Mutating a nanobody against a Frankiaceae DUF4326 protein

The target is a DUF4326 domain-containing protein from Frankiaceae, possibly a single domain of it: MNPADLEVLTRIDHGETVVVRLPPLYQPYGPFLRHLKDIGRLVRIDRQTLWGNPFPLRRGATDTERAAMIARYRAWLAGDGPDERTAGTRTFSRSAVLARLPELRGKALACHCTPLACHGDVLAALTRQATL

The starting nanobody, numbered sequentially rather than by an antibody scheme, is: QVKLEESGGGLVQAGGSLRLSCAASERSSYMAGMAWFRQAPGAEREFVAVIVLRDGKTYYADSVKGRFTISRDNAKVTVYLQMNNLKREDTAVYFCAVIVVLLNIENPKTYVYWGQGTQVTVSS

The predicted pose of the binder on its target:
Amino acid sequence: MNPADLEVLTRIDHGETVVVRLPPLYQPYGPFLRHLKDIGRLVRIDRQTLWGNPFPLRRGATDTERAAMIARYRAWLAGDGPDERTAGTRTFSRSAVLARLPELRGKALACHCTPLACHGDVLAALTRQATL
Amino acid sequence: QVKLEESGGGLVQAGGSLRLSCAASERSSYMAGMAWFRQAPGAEREFVAVIVLRDGKTYYADSVKGRFTISRDNAKVTVYLQMNNLKREDTAVYFCAVIVVLLNIENPKTYVYWGQGTQVTVSS
């Protein structure tokens, strides 16, 4: 296990919630993500789960557009707009996310986003608040 | 699943007092705060007060500050709302609610568990 992966595992063991990157679609997990999954510490936050981001971000989005989307996601969790939003074939619920947020304590939140900022940063920050 | 049961509502004359209670069906470490909201006919739910369960800090709507006090019973998962110097404007159904993360504590849409409500009627 390389030093970076060990640091992530150490943070998770101390109850911290950390965002990690999924491999490209249809590629297998590397050894570290597989380990996290095997010990029950990996939670997918893509649109196949209730943790998905209901706000679209265009391909090639600028840093400003990405920041605006993340702010929109945070505002939605804070009560802006309808409780439910549909993206593709899945409906996402603010109330379900907020009620289950403690489940993310000490978890690696896995998303397809690049190392760039994503809605997982919002989930991780809110989870820290819920447990402190 | 937390269930909330309010009690203590009723009819009271202006200037009078009431004490509301809200009992939670279970204790949970994920409950960050317990609050009271109120709703008059034809209005949206309005924030009244919240107590943070970890440290006991309290926050109040300006309209009730100095007249209402939120408190808790650490031996039970119960919160109270002592309402003094009641006014006709305080007439509403009062709801107990639980918030899991302290995000926008005055917005009812961030609260995830709700009681059925108890009526408070202030007569002139």

All structures and binding effects here are computed predictions, and none has been measured.

What does Val100→Asn do in the nanobody's CDR3 loop, where valine rests against the target's Pro102? By the model, this mutant is more likely to bind than the starting design, and it becomes the reference, the best design so far. Asn100 keeps the proline contact and adds a hydrogen bond to the backbone of target Ala99, while nanobody Tyr30 now reaches target Glu103. The amide probably helps by making a bond that valine's hydrocarbon side chain cannot.

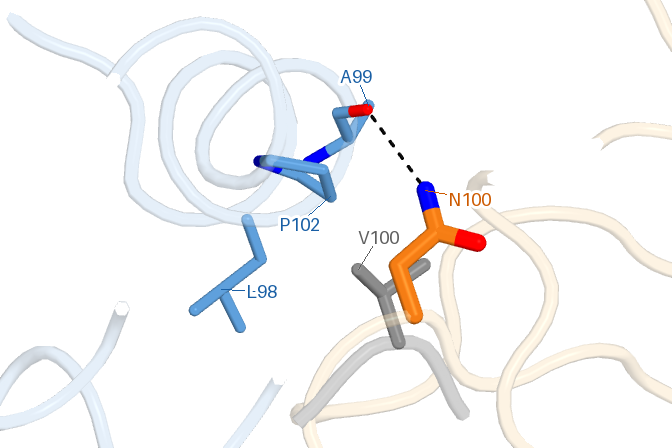
Val100→Asn beside target Leu98, Ala99 and Pro102, with the old side chain gray, the new one orange and target residues blue. The close-ups each come from a single predicted structure, whose polar contacts are dashed; the description keeps to bonds found in a majority of the models.

How does Tyr30→Phe/Arg54→His/Val101→Pro fare? In the reference, Tyr30 in CDR1 touches target Pro102 and Glu103, Arg54 in CDR2 touches target Leu132, and Val101 meets target Leu101. The model finds the mutant far less likely to bind. Phe30 loses target Glu103, His54 has no steady partner, and Asn100 bonds to the backbone of target Thr131 instead of Ala99. The new proline keeps valine's contact and adds target Gln129, but its rigid ring may reshape CDR3.

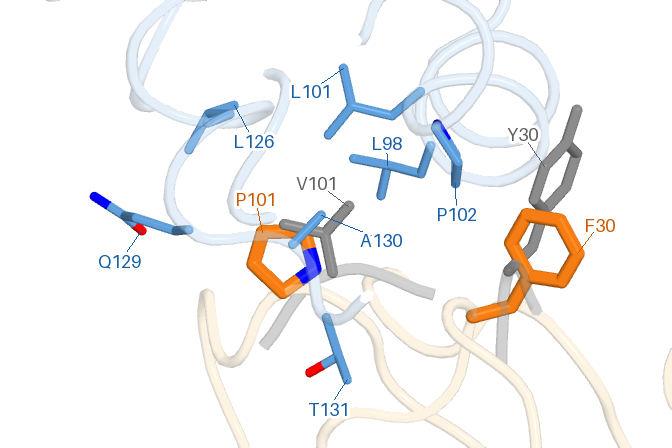
Val101→Pro and Tyr30→Phe near target Leu101, Pro102 and Gln129.

What about Met31→Phe, at a CDR1 position with no steady target contact? The predicted chance of binding stays about the same, and the reference is unchanged. Phe31 finds no lasting partner either, which may explain the tolerance. Nearby, Asn100 gains a bond to the backbone of target Leu98, and Tyr30 loses target Glu103.

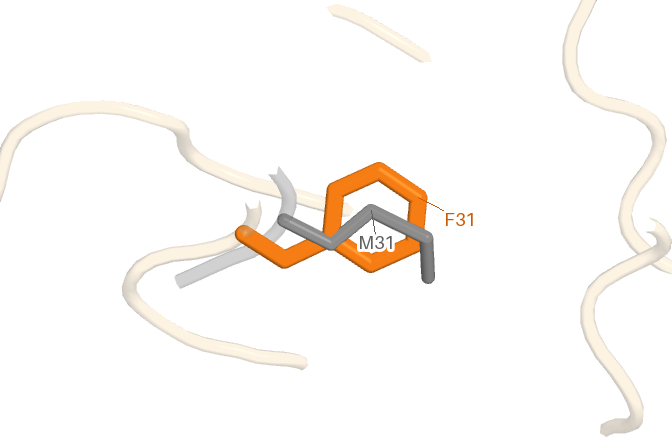
Met31→Phe, with no target residue close enough to draw.

What follows from Arg54→Phe, given that the arginine lies against target Leu132? Binding becomes less likely, by the model. Phe54 touches target Thr131 instead. Leu132 ends the target chain shown, and a long, flexible, charged side chain may suit that end better than a rigid ring.

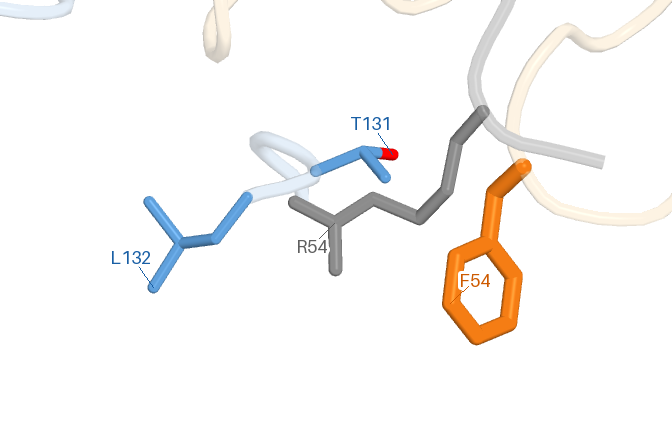
Arg54→Phe beside target Thr131 and Leu132.

How does the model judge Tyr30→Arg/Met31→Phe/Leu103→Ile? Tyr30 touches target Pro102 and Glu103, Met31 has no steady partner, and CDR3's Leu103 sits against target Leu77, Ala78 and Leu126. It rates this mutant more likely to bind, so all three mutations enter the reference. Arg30 keeps tyrosine's contacts and adds a salt bridge to target Glu103, Ile103 covers the same hydrophobic patch, and Phe31 remains out of contact. The charge pair is a plausible cause, though its effect cannot be separated from the isoleucine's.

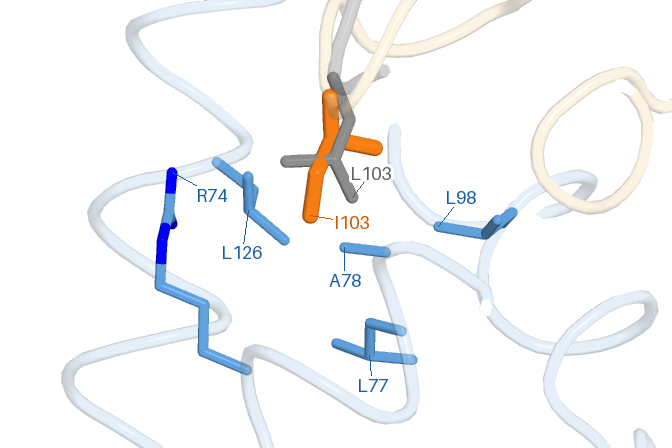
Leu103→Ile among target Leu77, Ala78, Leu98 and Leu126.

What happens with Arg54→Ala/Asn100→Leu/Val101→Phe/Thr110→Trp? Arg54 touches target Thr131 and Leu132, Asn100 bonds to target Ala99 beside Pro102, Val101 meets target Leu101, and CDR3's Thr110 lies against target Ala78 and Leu98. This mutant is predicted to be much less likely to bind. The model cannot place it reliably, so its contacts are unknown. Leucine cannot make the amide's hydrogen bond, and the two rings may crowd the interface.

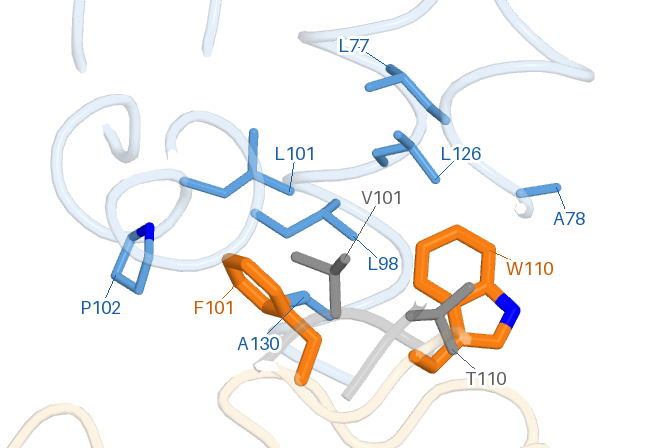
Val101→Phe and Thr110→Trp near target Ala78, Leu98 and Leu101.

Where does Ile103→Arg/Thr110→Met/Val112→Gly lead? Between them, these CDR3 residues cover target Leu77, Ala78, Leu98, Ala99 and Leu126, with Val112 against Leu98 and Ala99. The modelled likelihood of binding falls sharply, and no dependable arrangement emerges. Putting a charge on a hydrophobic patch could be costly, as could removing valine's side chain.

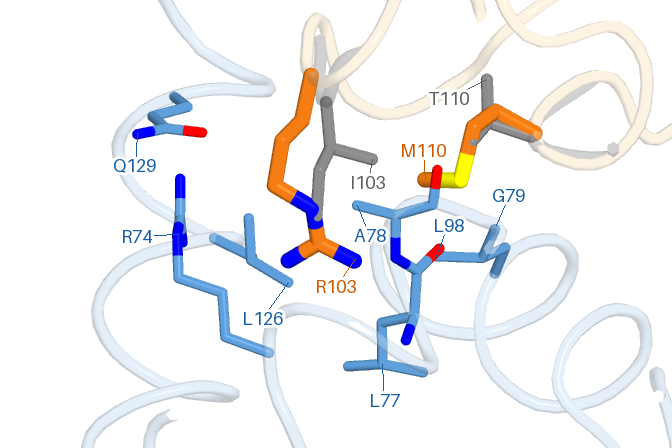
Ile103→Arg and Thr110→Met, laid onto the reference's pose, near target Leu77, Ala78, Leu98 and Leu126.

What is the effect of Asn100→Val/Asn107→Ser/Thr110→Ile? The two CDR3 asparagines bond to the backbones of target Ala99 and Ala78, respectively, and Thr110 touches target Ala78 and Leu98. By the model, binding is far less likely. Ile110 keeps threonine's partners, but both hydrogen bonds disappear and Ile103 loses target Leu77. Arg54 gains a bond to the backbone of target Leu132, apparently too little to replace the CDR3 anchors.

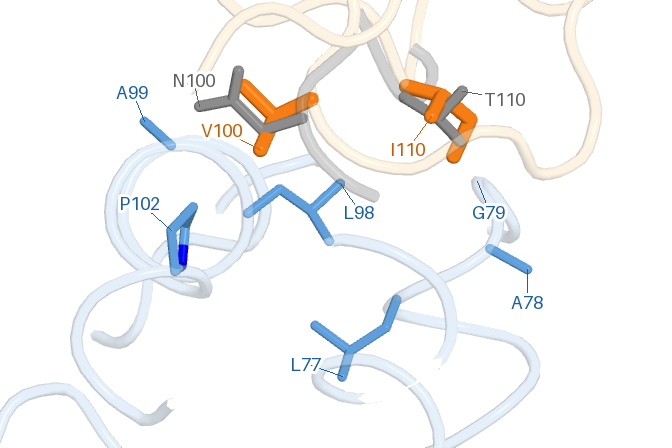
Asn100→Val and Thr110→Ile near target Ala78, Leu98, Ala99 and Pro102.

And Val101→Thr/Ile103→Leu/Asn104→Leu/Asn107→Asp? Val101 meets target Leu101, Ile103 covers target Leu77, Ala78 and Leu126, and both asparagines bond to the backbone of target Ala78. The mutant comes out much less likely to bind, and the model settles on no trustworthy complex. Neither leucine nor charged aspartate can donate a side-chain hydrogen bond, so the hold on Ala78 may be lost.

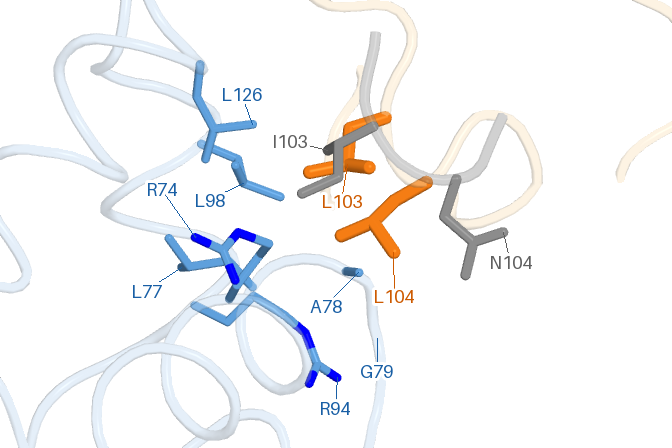
Ile103→Leu and Asn104→Leu near target Leu77, Ala78 and Leu126.

What does Lys57→Arg do at a CDR2 position with no steady target contact? The model sees binding as about equally likely, and the mutation is not kept. Arg57 retains the positive charge and also stays off the target, so little change is to be expected.

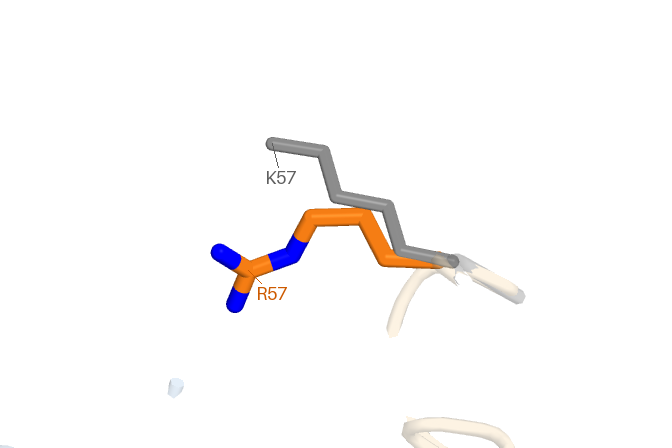
Lys57→Arg, with no target residue within drawing range.

How does Arg54→Lys/Val101→Tyr/Lys109→Glu turn out? Arg54 touches target Thr131 and Leu132, Val101 meets target Leu101, and CDR3's Lys109 rests by target Gly79. Predicted binding is far less likely, and the mutant's position on the target is uncertain. Tyrosine's bulk or the charge reversal could be responsible, but there are no reliable contacts to decide.

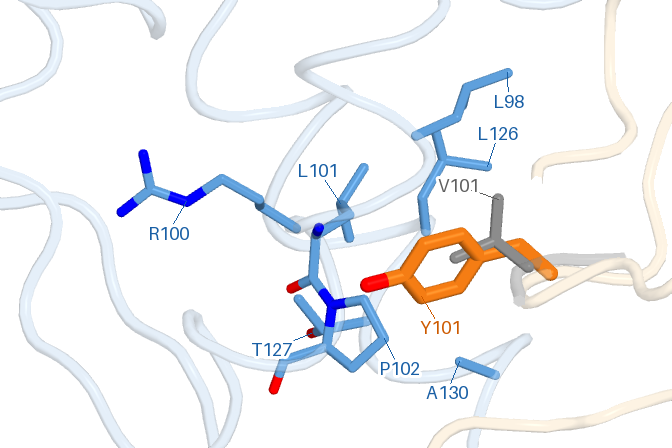
Val101→Tyr, laid onto the reference's pose, near target Leu101, Pro102 and Leu126.

What comes of enlarging side chains with Val101→Trp/Ile103→Trp/Thr110→Met? The old residues cover target Leu101 and the patch formed by Leu77, Ala78, Leu98 and Leu126. The model makes this mutant much less likely to bind. Both tryptophans touch more of the target, Trp101 even bonding to the backbone of target Leu126, and Met110 keeps threonine's partners. However, Asn104 loses its bond to target Ala78, while Arg30 leaves target Pro102 and nears the like-charged target Arg100. The extra bulk probably displaces useful interactions.

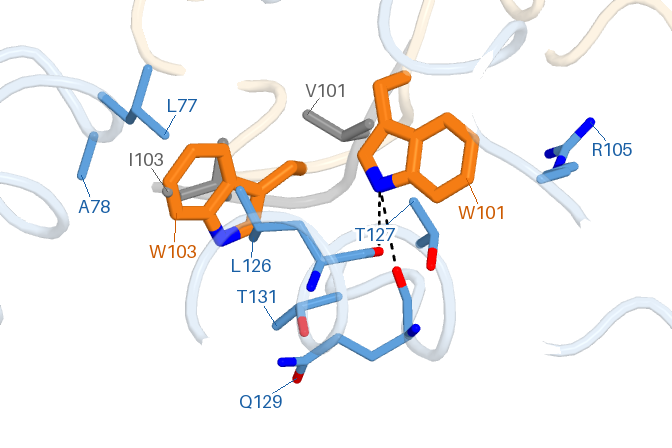
Ile103→Trp and Val101→Trp near target Leu77, Ala78, Arg105 and Leu126.

What about Gly33→Ala/Met34→Val/Lys57→Arg/Ile99→Gln, spread over all three loops at positions that make no steady target contact? This mutant is more likely to bind, by the model, and becomes the reference. The new residues also stay off the target. Ile103 gains target Leu98, and Arg30 sits less snugly against target Glu103 but keeps the salt bridge. The contacts hardly explain the gain. Since Lys57→Arg alone made little difference, the other mutations may help by supporting the loops' shape.

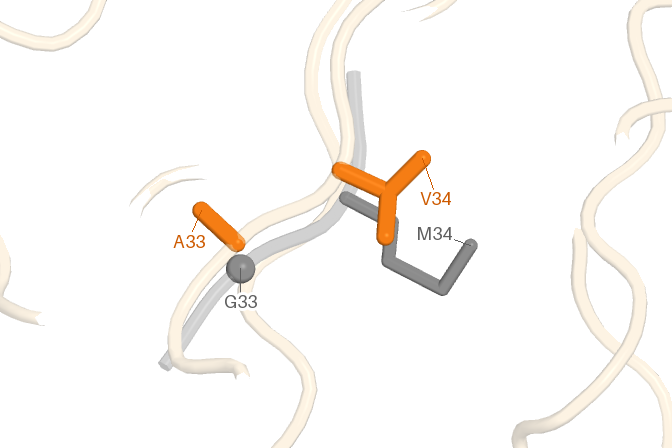
Gly33→Ala and Met34→Val, with no target residue near enough to show.

How does Arg30→Phe/Ile103→Leu/Tyr113→Phe compare? Arg30 touches target Pro102 and pairs with Glu103, Ile103 covers the hydrophobic patch, and CDR3's Tyr113 grazes target Ala99. The computed chance of binding drops steeply. Leu103 keeps isoleucine's partners and Phe113 has no steady contact, while Phe30 only brushes the proline and cannot form a salt bridge. That lost charge pair is the most visible suspect.

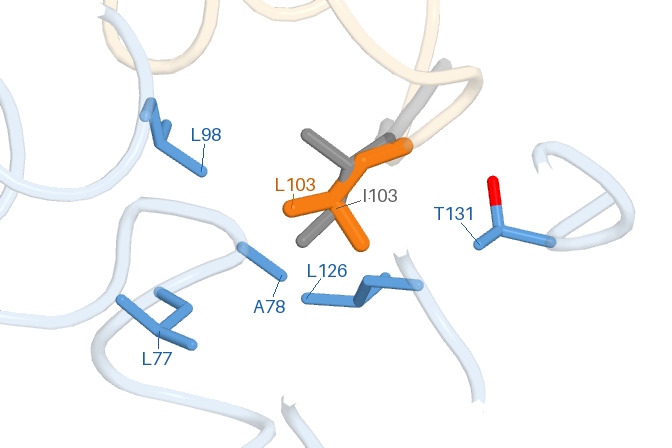
Ile103→Leu beside target Leu77, Ala78, Leu98 and Leu126.

What does the model make of Val34→Met/Val52→Ile/Arg57→Ser/Ile103→Leu? Of these, only Ile103 steadily touches the target, at Leu77, Ala78, Leu98 and Leu126. It finds the mutant less likely to bind. Leu103 meets the same residues and the other three stay out of contact, though Asn104 fits less closely against target Ala78. Isoleucine's branching or loop support may matter, but the contacts say little.

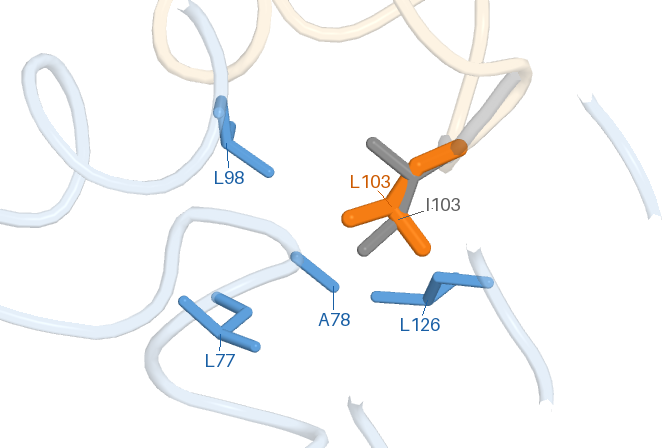
Ile103→Leu with target Leu77, Ala78, Leu98 and Leu126 around it.

What happens under Asn100→His, where the amide bonds to target Ala99 and touches Pro102? The mutant is less likely to bind, according to the model. His100 touches both residues without the hydrogen bond, and Arg30 loses its salt bridge, although Phe31 gains a backbone bond to target Thr131. Asparagine's compact shape probably suits this spot better than a ring.

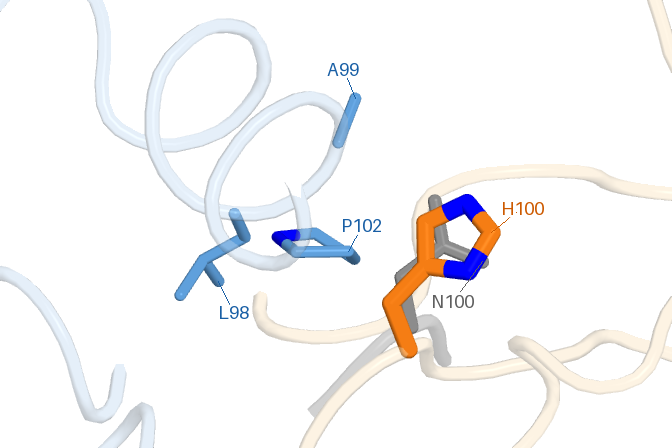
Asn100→His beside target Leu98, Ala99 and Pro102.

How does Arg54→Tyr/Asn100→Val/Leu102→Ser fare? Arg54 touches target Leu132, Asn100 bonds to target Ala99, and CDR3's Leu102 lies against target Gln129. Binding is predicted to be far less likely. Tyr54 keeps arginine's partner and adds target Ala130, but Val100 lacks the hydrogen bond, Ser102 only skims the target, and Arg30's salt bridge is gone. These losses probably add up.

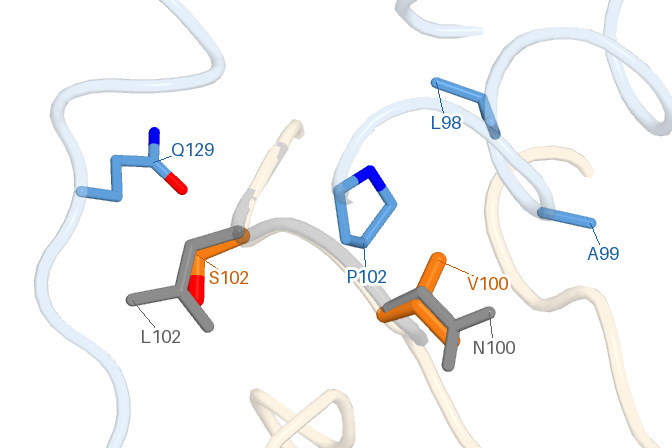
Asn100→Val and Leu102→Ser near target Ala99, Pro102 and Gln129.

What results from Asn100→Gln/Leu102→Tyr/Ile103→Phe? The old residues hold target Ala99 and Pro102, target Gln129, and the hydrophobic patch, respectively. By the model, this mutant is much less likely to bind. Gln100 preserves the hydrogen bond, but Tyr102 scarcely reaches target Gln129, Phe103 trades target Leu98 for Arg74, and Arg30 loses its salt bridge. Keeping the bond is apparently not enough when larger side chains alter the fit.

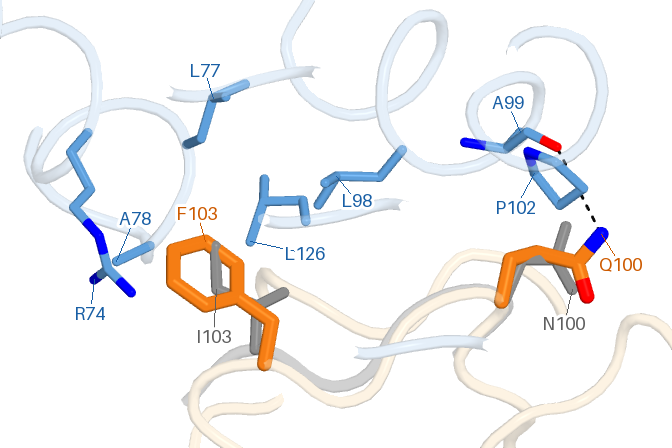
Ile103→Phe and Asn100→Gln near target Arg74, Leu77, Leu98 and Ala99.

The best design overall carries Tyr30→Arg/Met31→Phe/Gly33→Ala/Met34→Val/Lys57→Arg/Ile99→Gln/Val100→Asn/Leu103→Ile. The model places it confidently and finds it far more likely to bind than the starting nanobody. Its sequence is: QVKLEESGGGLVQAGGSLRLSCAASERSSRFAAVAWFRQAPGAEREFVAVIVLRDGRTYYADSVKGRFTISRDNAKVTVYLQMNNLKREDTAVYFCAVQNVLINIENPKTYVYWGQGTQVTVSS

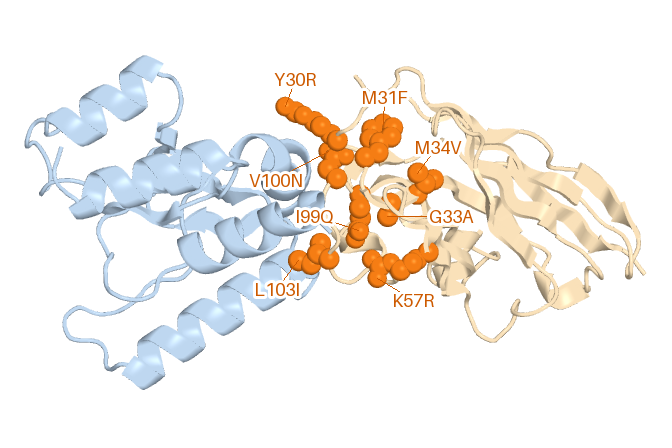
The whole final complex, with the target pale blue, the nanobody pale orange and side chains that differ from the start as orange spheres.

What does this target want from a binder? The predictions favor a CDR3 that lays moderately sized side chains on the target's helices: Ile103 on Leu77, Ala78, Leu98 and Leu126, Val101 on Leu101, Leu102 on Gln129, Thr110 on Ala78 and Leu98, and Val112 on Leu98 and Ala99. They favor asparagines as anchors to the target backbone, with Asn100 at Ala99 and both Asn104 and Asn107 at Ala78. At the edges, nanobody Arg30 pairs with target Glu103, Arg54 rests on target Leu132, and Lys109 lies by target Gly79. Residues that only support the loops may help too.

The predictions disfavor replacing those asparagines or the two arginines, putting large rings at nanobody positions 101 to 103, and placing charge on the hydrophobic patch. Only Asn100 and Arg54 have support from single mutations, so the other preferences are inferences from combined mutants.